Student: The target is a hemerythrin-like domain-containing protein from Betaproteobacteria, and the site is a mostly helical surface with an adjoining loop. The binder is an antibody Fv.

Target sequence: MNMEWQEKYKIGNADIDASQKALFELSSQIASSDDWMTLRPMIVSLFKHMQTQFELEEALMAQVNFPGAQAHAQDHQNLLARLRDRSMDVGKGHMNKKAIVGVTTDWAHRHVVNQDAELAHYLAAWA

Starting design: VH: QVQLVQSGAEVKKPGSSVKVSCKASGGTFSYFLIHWVRQAPGQGLEWIGRIAPFRGKTNYNQKFKGRATITADKSTSTAYMELSSLRSEDTAVYYCARGTPASYRRFGYWGQGTLVTVSS VL: QIQLTQSPSSLSASVGDRVTITCSASSSVRLIYWYQQKPGKAPKAWIYYTNNLQSGVPSRFSGSGSGTDYTLTISSLQPEDFATYYCQQYEDDIVTFGGGTKVEIK

In silico complex, binder last:
């Protein structure tokens, strides 16, 4: 619902910021779509995109010795686990769009605001 | 486990300088910001600035730019705050503070405070 | 730099009362942190990320808000809650605190 990308969400890494913006856009498209044939490939893409983005974030956190890396990665694992279960449901012919949007909303409103902002603050001080 | 131990109380004359130390133990010093916050008697909390000991990078409250200097010595895990051109209104308890690994911007660890009294 | 205005500056209330403290920012902030300070002691982290209680903080405390308007609420005031409470923001690598709210028990 409130899936709009904002410039204040940037962490200061060009590749990750571009990936995060694209993830916001995909999440918004999923939330606004009612068509099963359109939704199915978008949900598969959502999981792969989120997984790849979290791997990039974790690699950066390791590179800069971010002291919050373990807590941040644990939150990534929790979000991916919830999304994986919903993506598997789609593969079995069961679409729970409300639950999928719940994961992306939790990511956008909590993870980006809390965890990614901590990393952004650290990167600014590190540089 | 994590402890921040500050230097003792000081009495200073107007126009002089004071340097307060904050020794950290029980953690990785270099990768956490060390903040300095003061509190005048009966007053609220006032942020002075912070240092990132890894690179020595600082940022200051604009009010204290030109008077405050924050430094760190990684080999002794000690941060310092020096305030120059002291005035009576600089009389305060000076705290150092640090974030936690789970929340870098939450000041979860505080030193015991250092009273600096400026009087003629 | 973002100014935080706390209201009220002080209050006196009875055990069992609901107490609400407000923190208003001069421009939008993403998160507010709250600290409890008792006389002669350093502040303690109390609420972080606007609404998360620090470990050991009683469940009668809660935080809420967004944008420019934030609150700390004590649902049923207890004698040990006598303290001064400060809000804090940390946007753009600049920290500011509210002026504090002193809570006195009648």

Tutor: All structures and binding effects here come from computational prediction, not laboratory measurement. Numbering is sequential along each chain. Binder residues carry VH or VL, and the others belong to the target.

Student: Round one is VH K57E. The lysine hydrogen-bonds to the backbone of A124 and rests against A127. What does glutamate do?

Tutor: It is predicted to destabilize the complex, and the variant cannot be placed reliably. Lysine can donate a hydrogen bond to a backbone carbonyl and glutamate cannot, which may explain it.

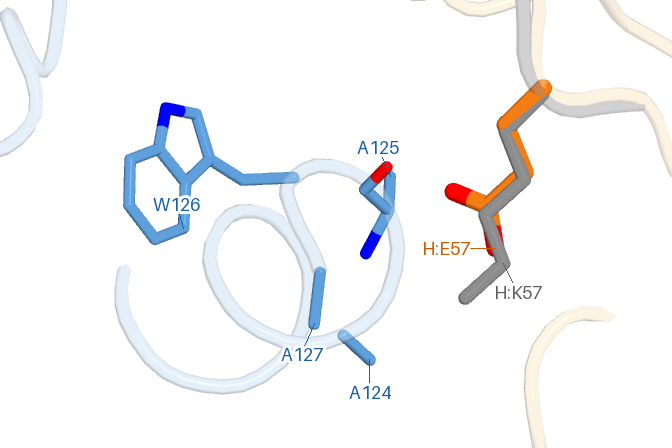
VH K57E overlaid on the earlier pose near A124 and A127, with the old side chain gray, the new one orange and target residues blue. Only one of the repeated predictions is pictured each time, with dashes for its possible hydrogen bonds; the text goes by what most predictions agree on, which may be fewer bonds.

Student: VH Y104 lies against P67, H121 and Y122, with a backbone hydrogen bond to E118. What about VH Y104H?

Tutor: That variant is predicted to bind more weakly. Its contacts are uncertain, but a smaller, more polar ring probably covers this patch less well.

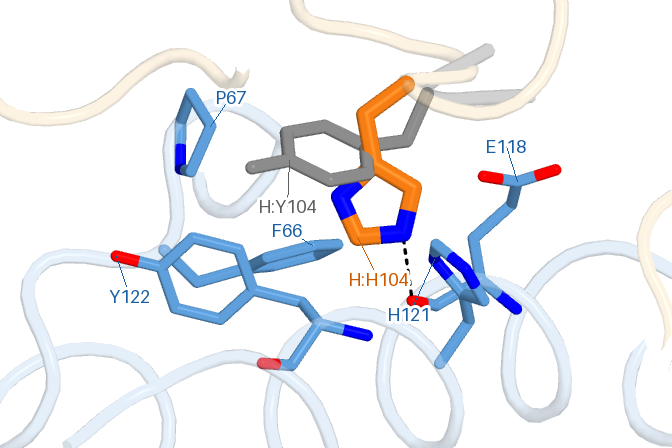
VH Y104H beside P67, E118, H121 and Y122.

Student: And VL R30D? The arginine contacts K8 and hydrogen-bonds to its backbone.

Tutor: Reduced affinity is expected, with no dependable geometry. An acid might seem suited to a nearby lysine, but aspartate probably lacks the reach and cannot donate that hydrogen bond.

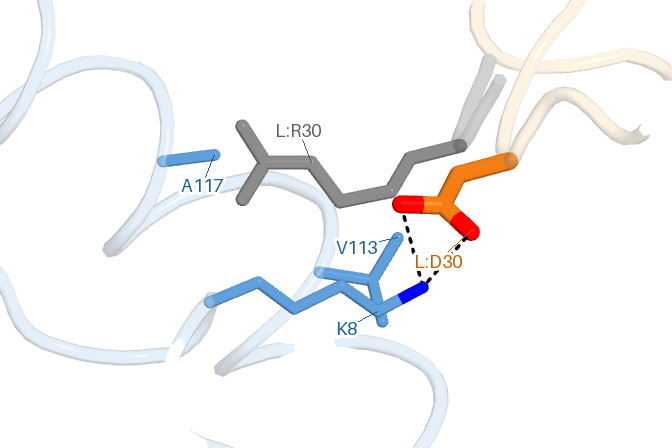
VL R30D near K8, V113 and A117.

Student: VH L33M replaces a leucine that only grazes H121 and A125. Does it matter?

Tutor: The replacement is predicted to destabilize the complex. No trustworthy arrangement emerges, and such faint contacts do not explain the loss.

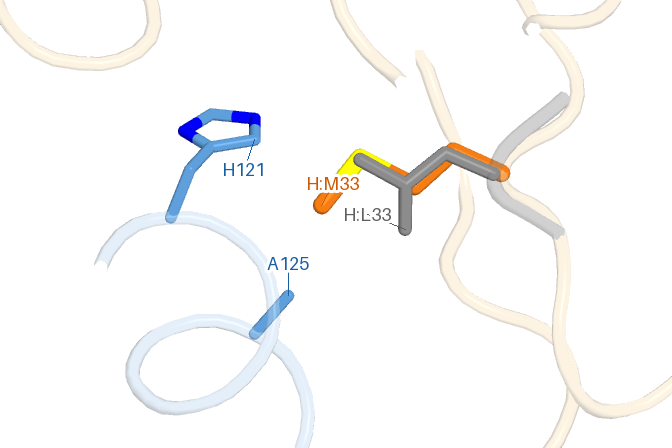
VH L33M near H121 and A125.

Student: How does VL Y33E fare, given that the tyrosine just brushes E118?

Tutor: It is expected to reduce affinity, so the starting design remains the current lead. The pose is uncertain, though repulsion between two neighboring glutamates is plausible.

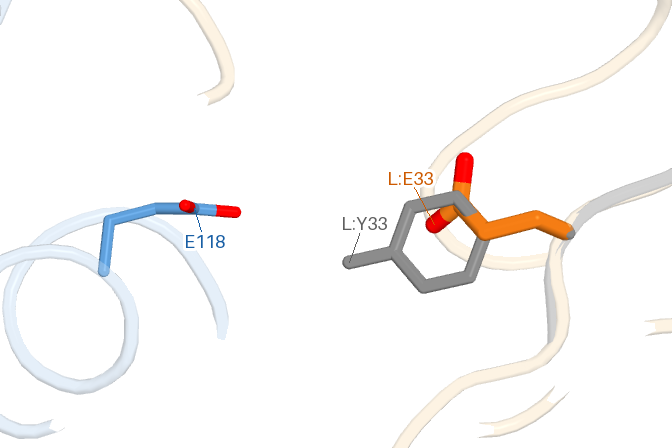
VL Y33E overlaid on the earlier pose beside E118.

Student: VH R105 contacts A117, E118 and H121, forming both a salt bridge and a backbone hydrogen bond with E118. What happens with VH R105L?

Tutor: This variant is predicted to bind more tightly and becomes the current lead. Leucine gives up the salt bridge and A117 but keeps the backbone bond and lies against E118 and H121. Elsewhere, VL Y33 gains a hydrogen bond to E118, VH Y104 reaches F66 and VL R30 reaches V113, while VL Y90 loses its hydrogen bond to H121. A compact nonpolar side chain may let its neighbors settle closer, with tyrosine supplying another partner for E118.

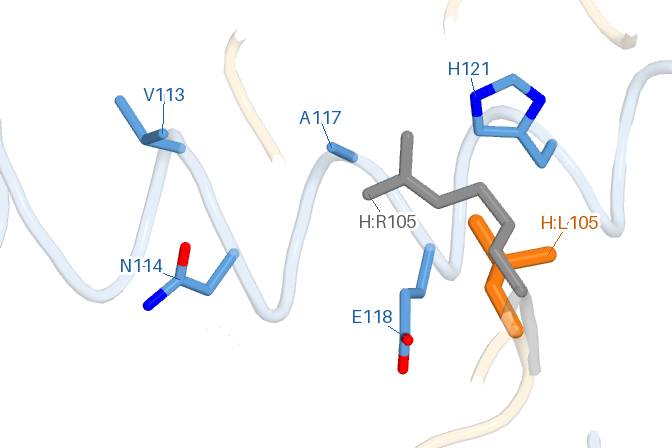
VH R105L beside A117, E118 and H121.

Student: VH Y31 now touches N65, P67 and Y122. What does VH Y31I do?

Tutor: It is expected to reduce affinity sharply. Isoleucine retains only P67, although VL Y49 picks up Q115. The broad aromatic ring apparently bridges loop and helix in a way a short, branched side chain cannot.

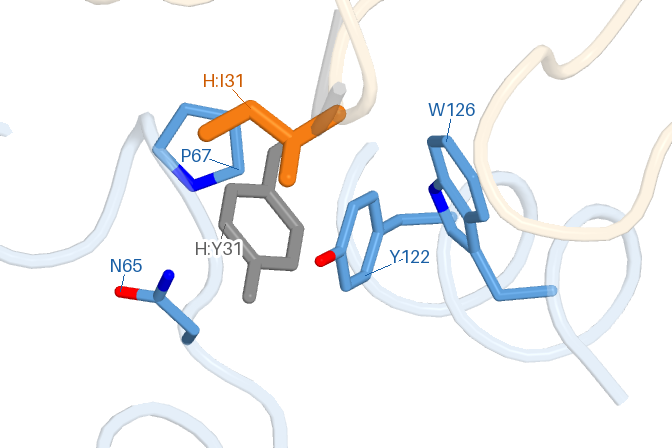
VH Y31I near N65, P67 and Y122.

Student: Next is VH Y104W. In the current lead, the tyrosine meets F66, P67, E118 and Y122.

Tutor: Weaker binding is predicted. Tryptophan keeps the backbone bond to E118 but trades packing there for H121. VH Y31 loses Y122, while VL Y49 gains a hydrogen bond to Q115. Taken with the histidine result, this suggests a space best fitted by a single six-membered ring.

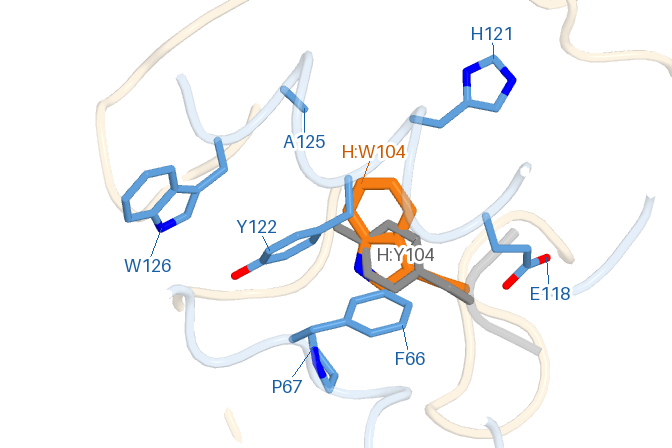
VH Y104W among F66, P67, H121 and Y122.

Student: What of VH P101E, where proline only skims P67, G68 and A71?

Tutor: It is predicted to stabilize the complex and is carried forward. Glutamate skims the same residues, so contacts offer no explanation. Altered charge or flexibility in CDR-H3 could contribute.

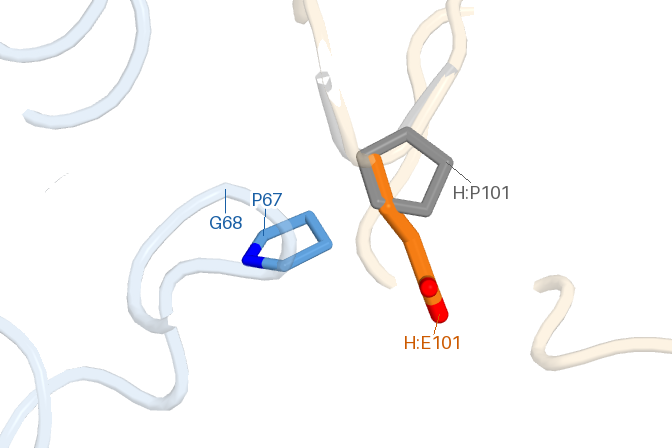
VH P101E near P67 and G68.

Student: VH R106 makes only marginal contact with E118. How does VH R106G compare?

Tutor: It is expected to enhance affinity and joins the current lead. Glycine stays peripheral, VH E101 settles against P67, and VH S103 loses its hydrogen bond to E118. Removing bulk and positive charge may let the loop sit more comfortably.

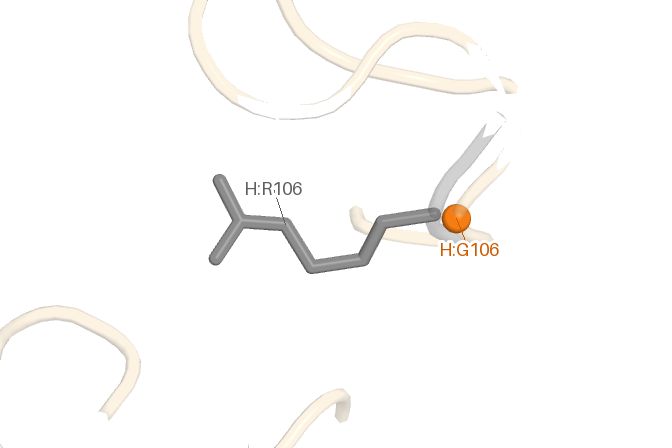
VH R106G, with no target residue close enough to be drawn.

Student: Then comes VH E101K + VH G106R + VL Y49R. The glutamate touches P67, the glycine hardly reaches E118, and the tyrosine contacts N114 and hydrogen-bonds to E118.

Tutor: Together they are predicted to destabilize the complex greatly. VL R49 keeps N114 and forms a salt bridge with E118, while both new VH side chains make only faint contact. VH S103 regains its bond to E118, and VL L31 loses A117. The added positive charge may be unfavorable despite the salt bridge, but no single replacement can be blamed.

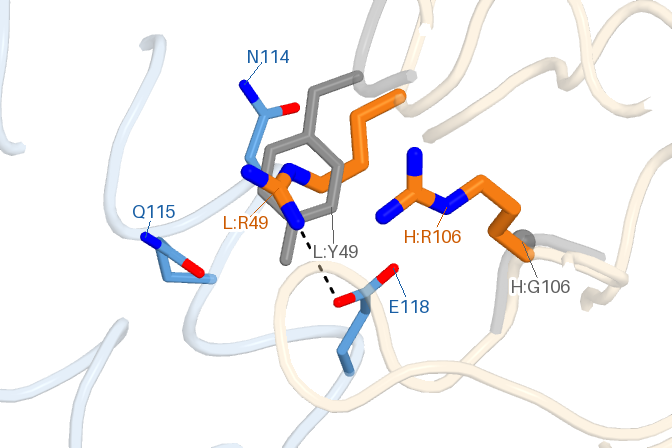
VL Y49R + VH G106R with N114, Q115 and E118.

Student: What about VH Y104F + VL L31T + VL Y90N? Beforehand, VH Y104 meets F66, P67, E118 and Y122, VL L31 touches N114 and A117, and VL Y90 leans on H121.

Tutor: The combination is predicted to bind more tightly and becomes the current lead. Phenylalanine preserves the tyrosine's contacts, suggesting the hydroxyl is dispensable. VL T31 hydrogen-bonds to N114, and VL N90 makes a backbone hydrogen bond with H121. VH F54 also gains Y122 and A125, and VL R30 gains Y9. Small polar residues may suit this polar stretch of helix, though the credit cannot be divided among the three.

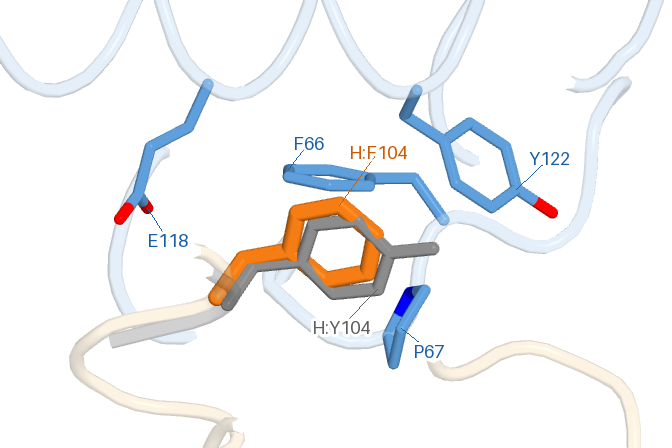
VH Y104F among F66, P67, E118 and Y122.

Student: Now consider VH Y31N + VH E101A + VL E91L. The tyrosine spans N65, P67, Y122 and W126. VH E101 now only grazes P67, G68 and A71, and VL E91 brushes K8 and H121.

Tutor: This set is expected to reduce affinity substantially. VH N31 keeps only P67, and VH A101 remains peripheral. VL L91 meets K8, while VL R30 shifts toward A117, losing both its packing and its like-charge encounter with K8. The lost ring echoes VH Y31I and is a likely contributor, although this round does not isolate it.

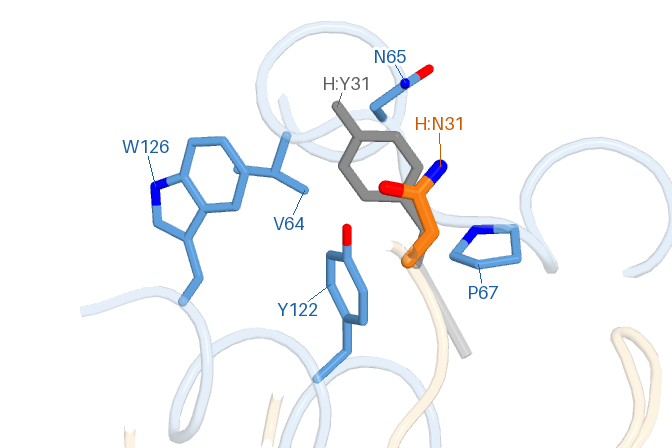
VH Y31N near N65, P67, Y122 and W126.

Student: And VH E101M alone, starting from those same glancing contacts with P67, G68 and A71?

Tutor: The variant is predicted to bind far more weakly, and its placement is unresolved. Contacts do not account for this. Since glutamate outranks both proline and methionine, its charge or polarity may be what matters.

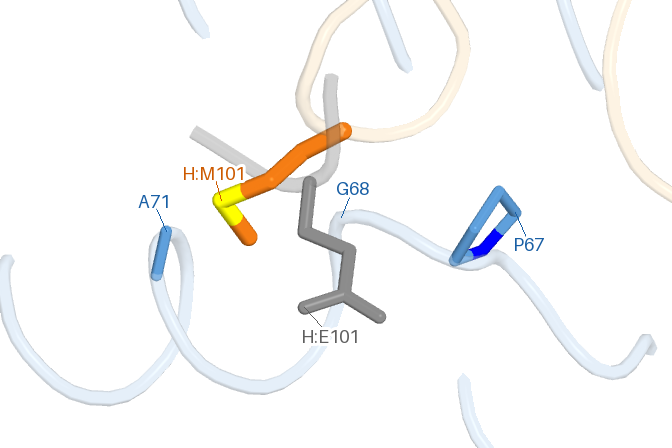
VH E101M overlaid on the earlier pose near P67, G68 and A71.

Student: VL R30 lies along K8, Y9 and V113 and bonds to the K8 backbone, with the two positive charges close together. What does VL R30Y do?

Tutor: It is predicted to destabilize the complex markedly. Tyrosine keeps those neighbors and hydrogen-bonds to Q6 and K8, but VL N90 loses its backbone bond with H121. The local contacts hardly explain so large a drop, though the rigid ring might shift VL.

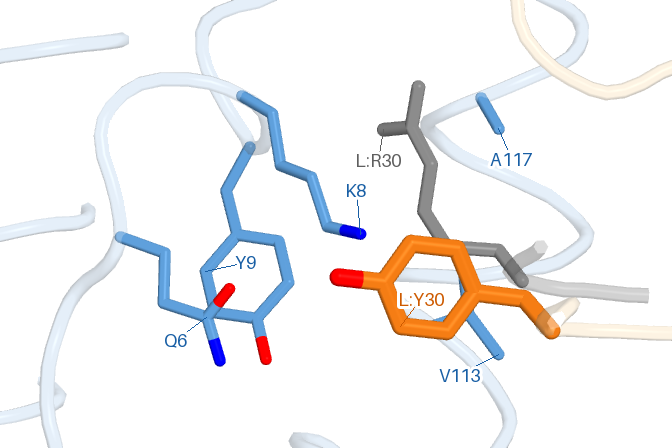
VL R30Y beside Q6, K8, Y9 and V113.

Student: Which design ranks highest overall?

Tutor: The one carrying VH P101E + VH Y104F + VH R105L + VH R106G + VL L31T + VL Y90N. It is predicted to bind far more tightly than the start, with a confidently modelled interface.

Its sequence: VH: QVQLVQSGAEVKKPGSSVKVSCKASGGTFSYFLIHWVRQAPGQGLEWIGRIAPFRGKTNYNQKFKGRATITADKSTSTAYMELSSLRSEDTAVYYCARGTEASFLGFGYWGQGTLVTVSS VL: QIQLTQSPSSLSASVGDRVTITCSASSSVRTIYWYQQKPGKAPKAWIYYTNNLQSGVPSRFSGSGSGTDYTLTISSLQPEDFATYYCQQNEDDIVTFGGGTKVEIK

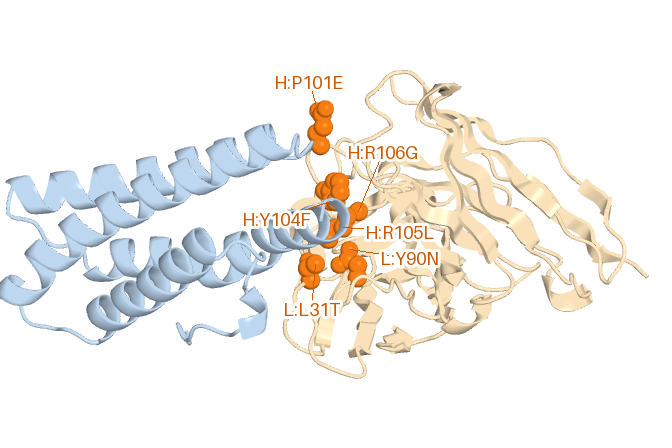
The whole final complex, with the target pale blue, the binder pale orange and side chains that differ from the start as orange spheres.

Student: So what does this target want from a binder?

Tutor: The predictions favor aromatic cover over P67, Y122 and W126: tyrosine at VH 31 and a six-membered ring at VH 104, accompanied by VH F32 and VH F54. Around E118, they favor leucine at VH 105, backbone hydrogen bonds from CDR-H3, and the hydroxyls of VL Y33 and VL Y49. Long hydrogen-bond donors, VH K57 and VL R30, hold the target's backbone at the edges. Glutamate is preferred at VH 101 and glycine at VH 106, while small polar residues at VL 31 and VL 90 have support only as part of a combination.

They disfavor removing the VH 31 ring, histidine or tryptophan at VH 104, methionine at VH 33 or VH 101, tyrosine at VL 30, and acids at VH 57, VL 30 or VL 33. A salt bridge to E118 is not in itself a sign of tighter predicted binding.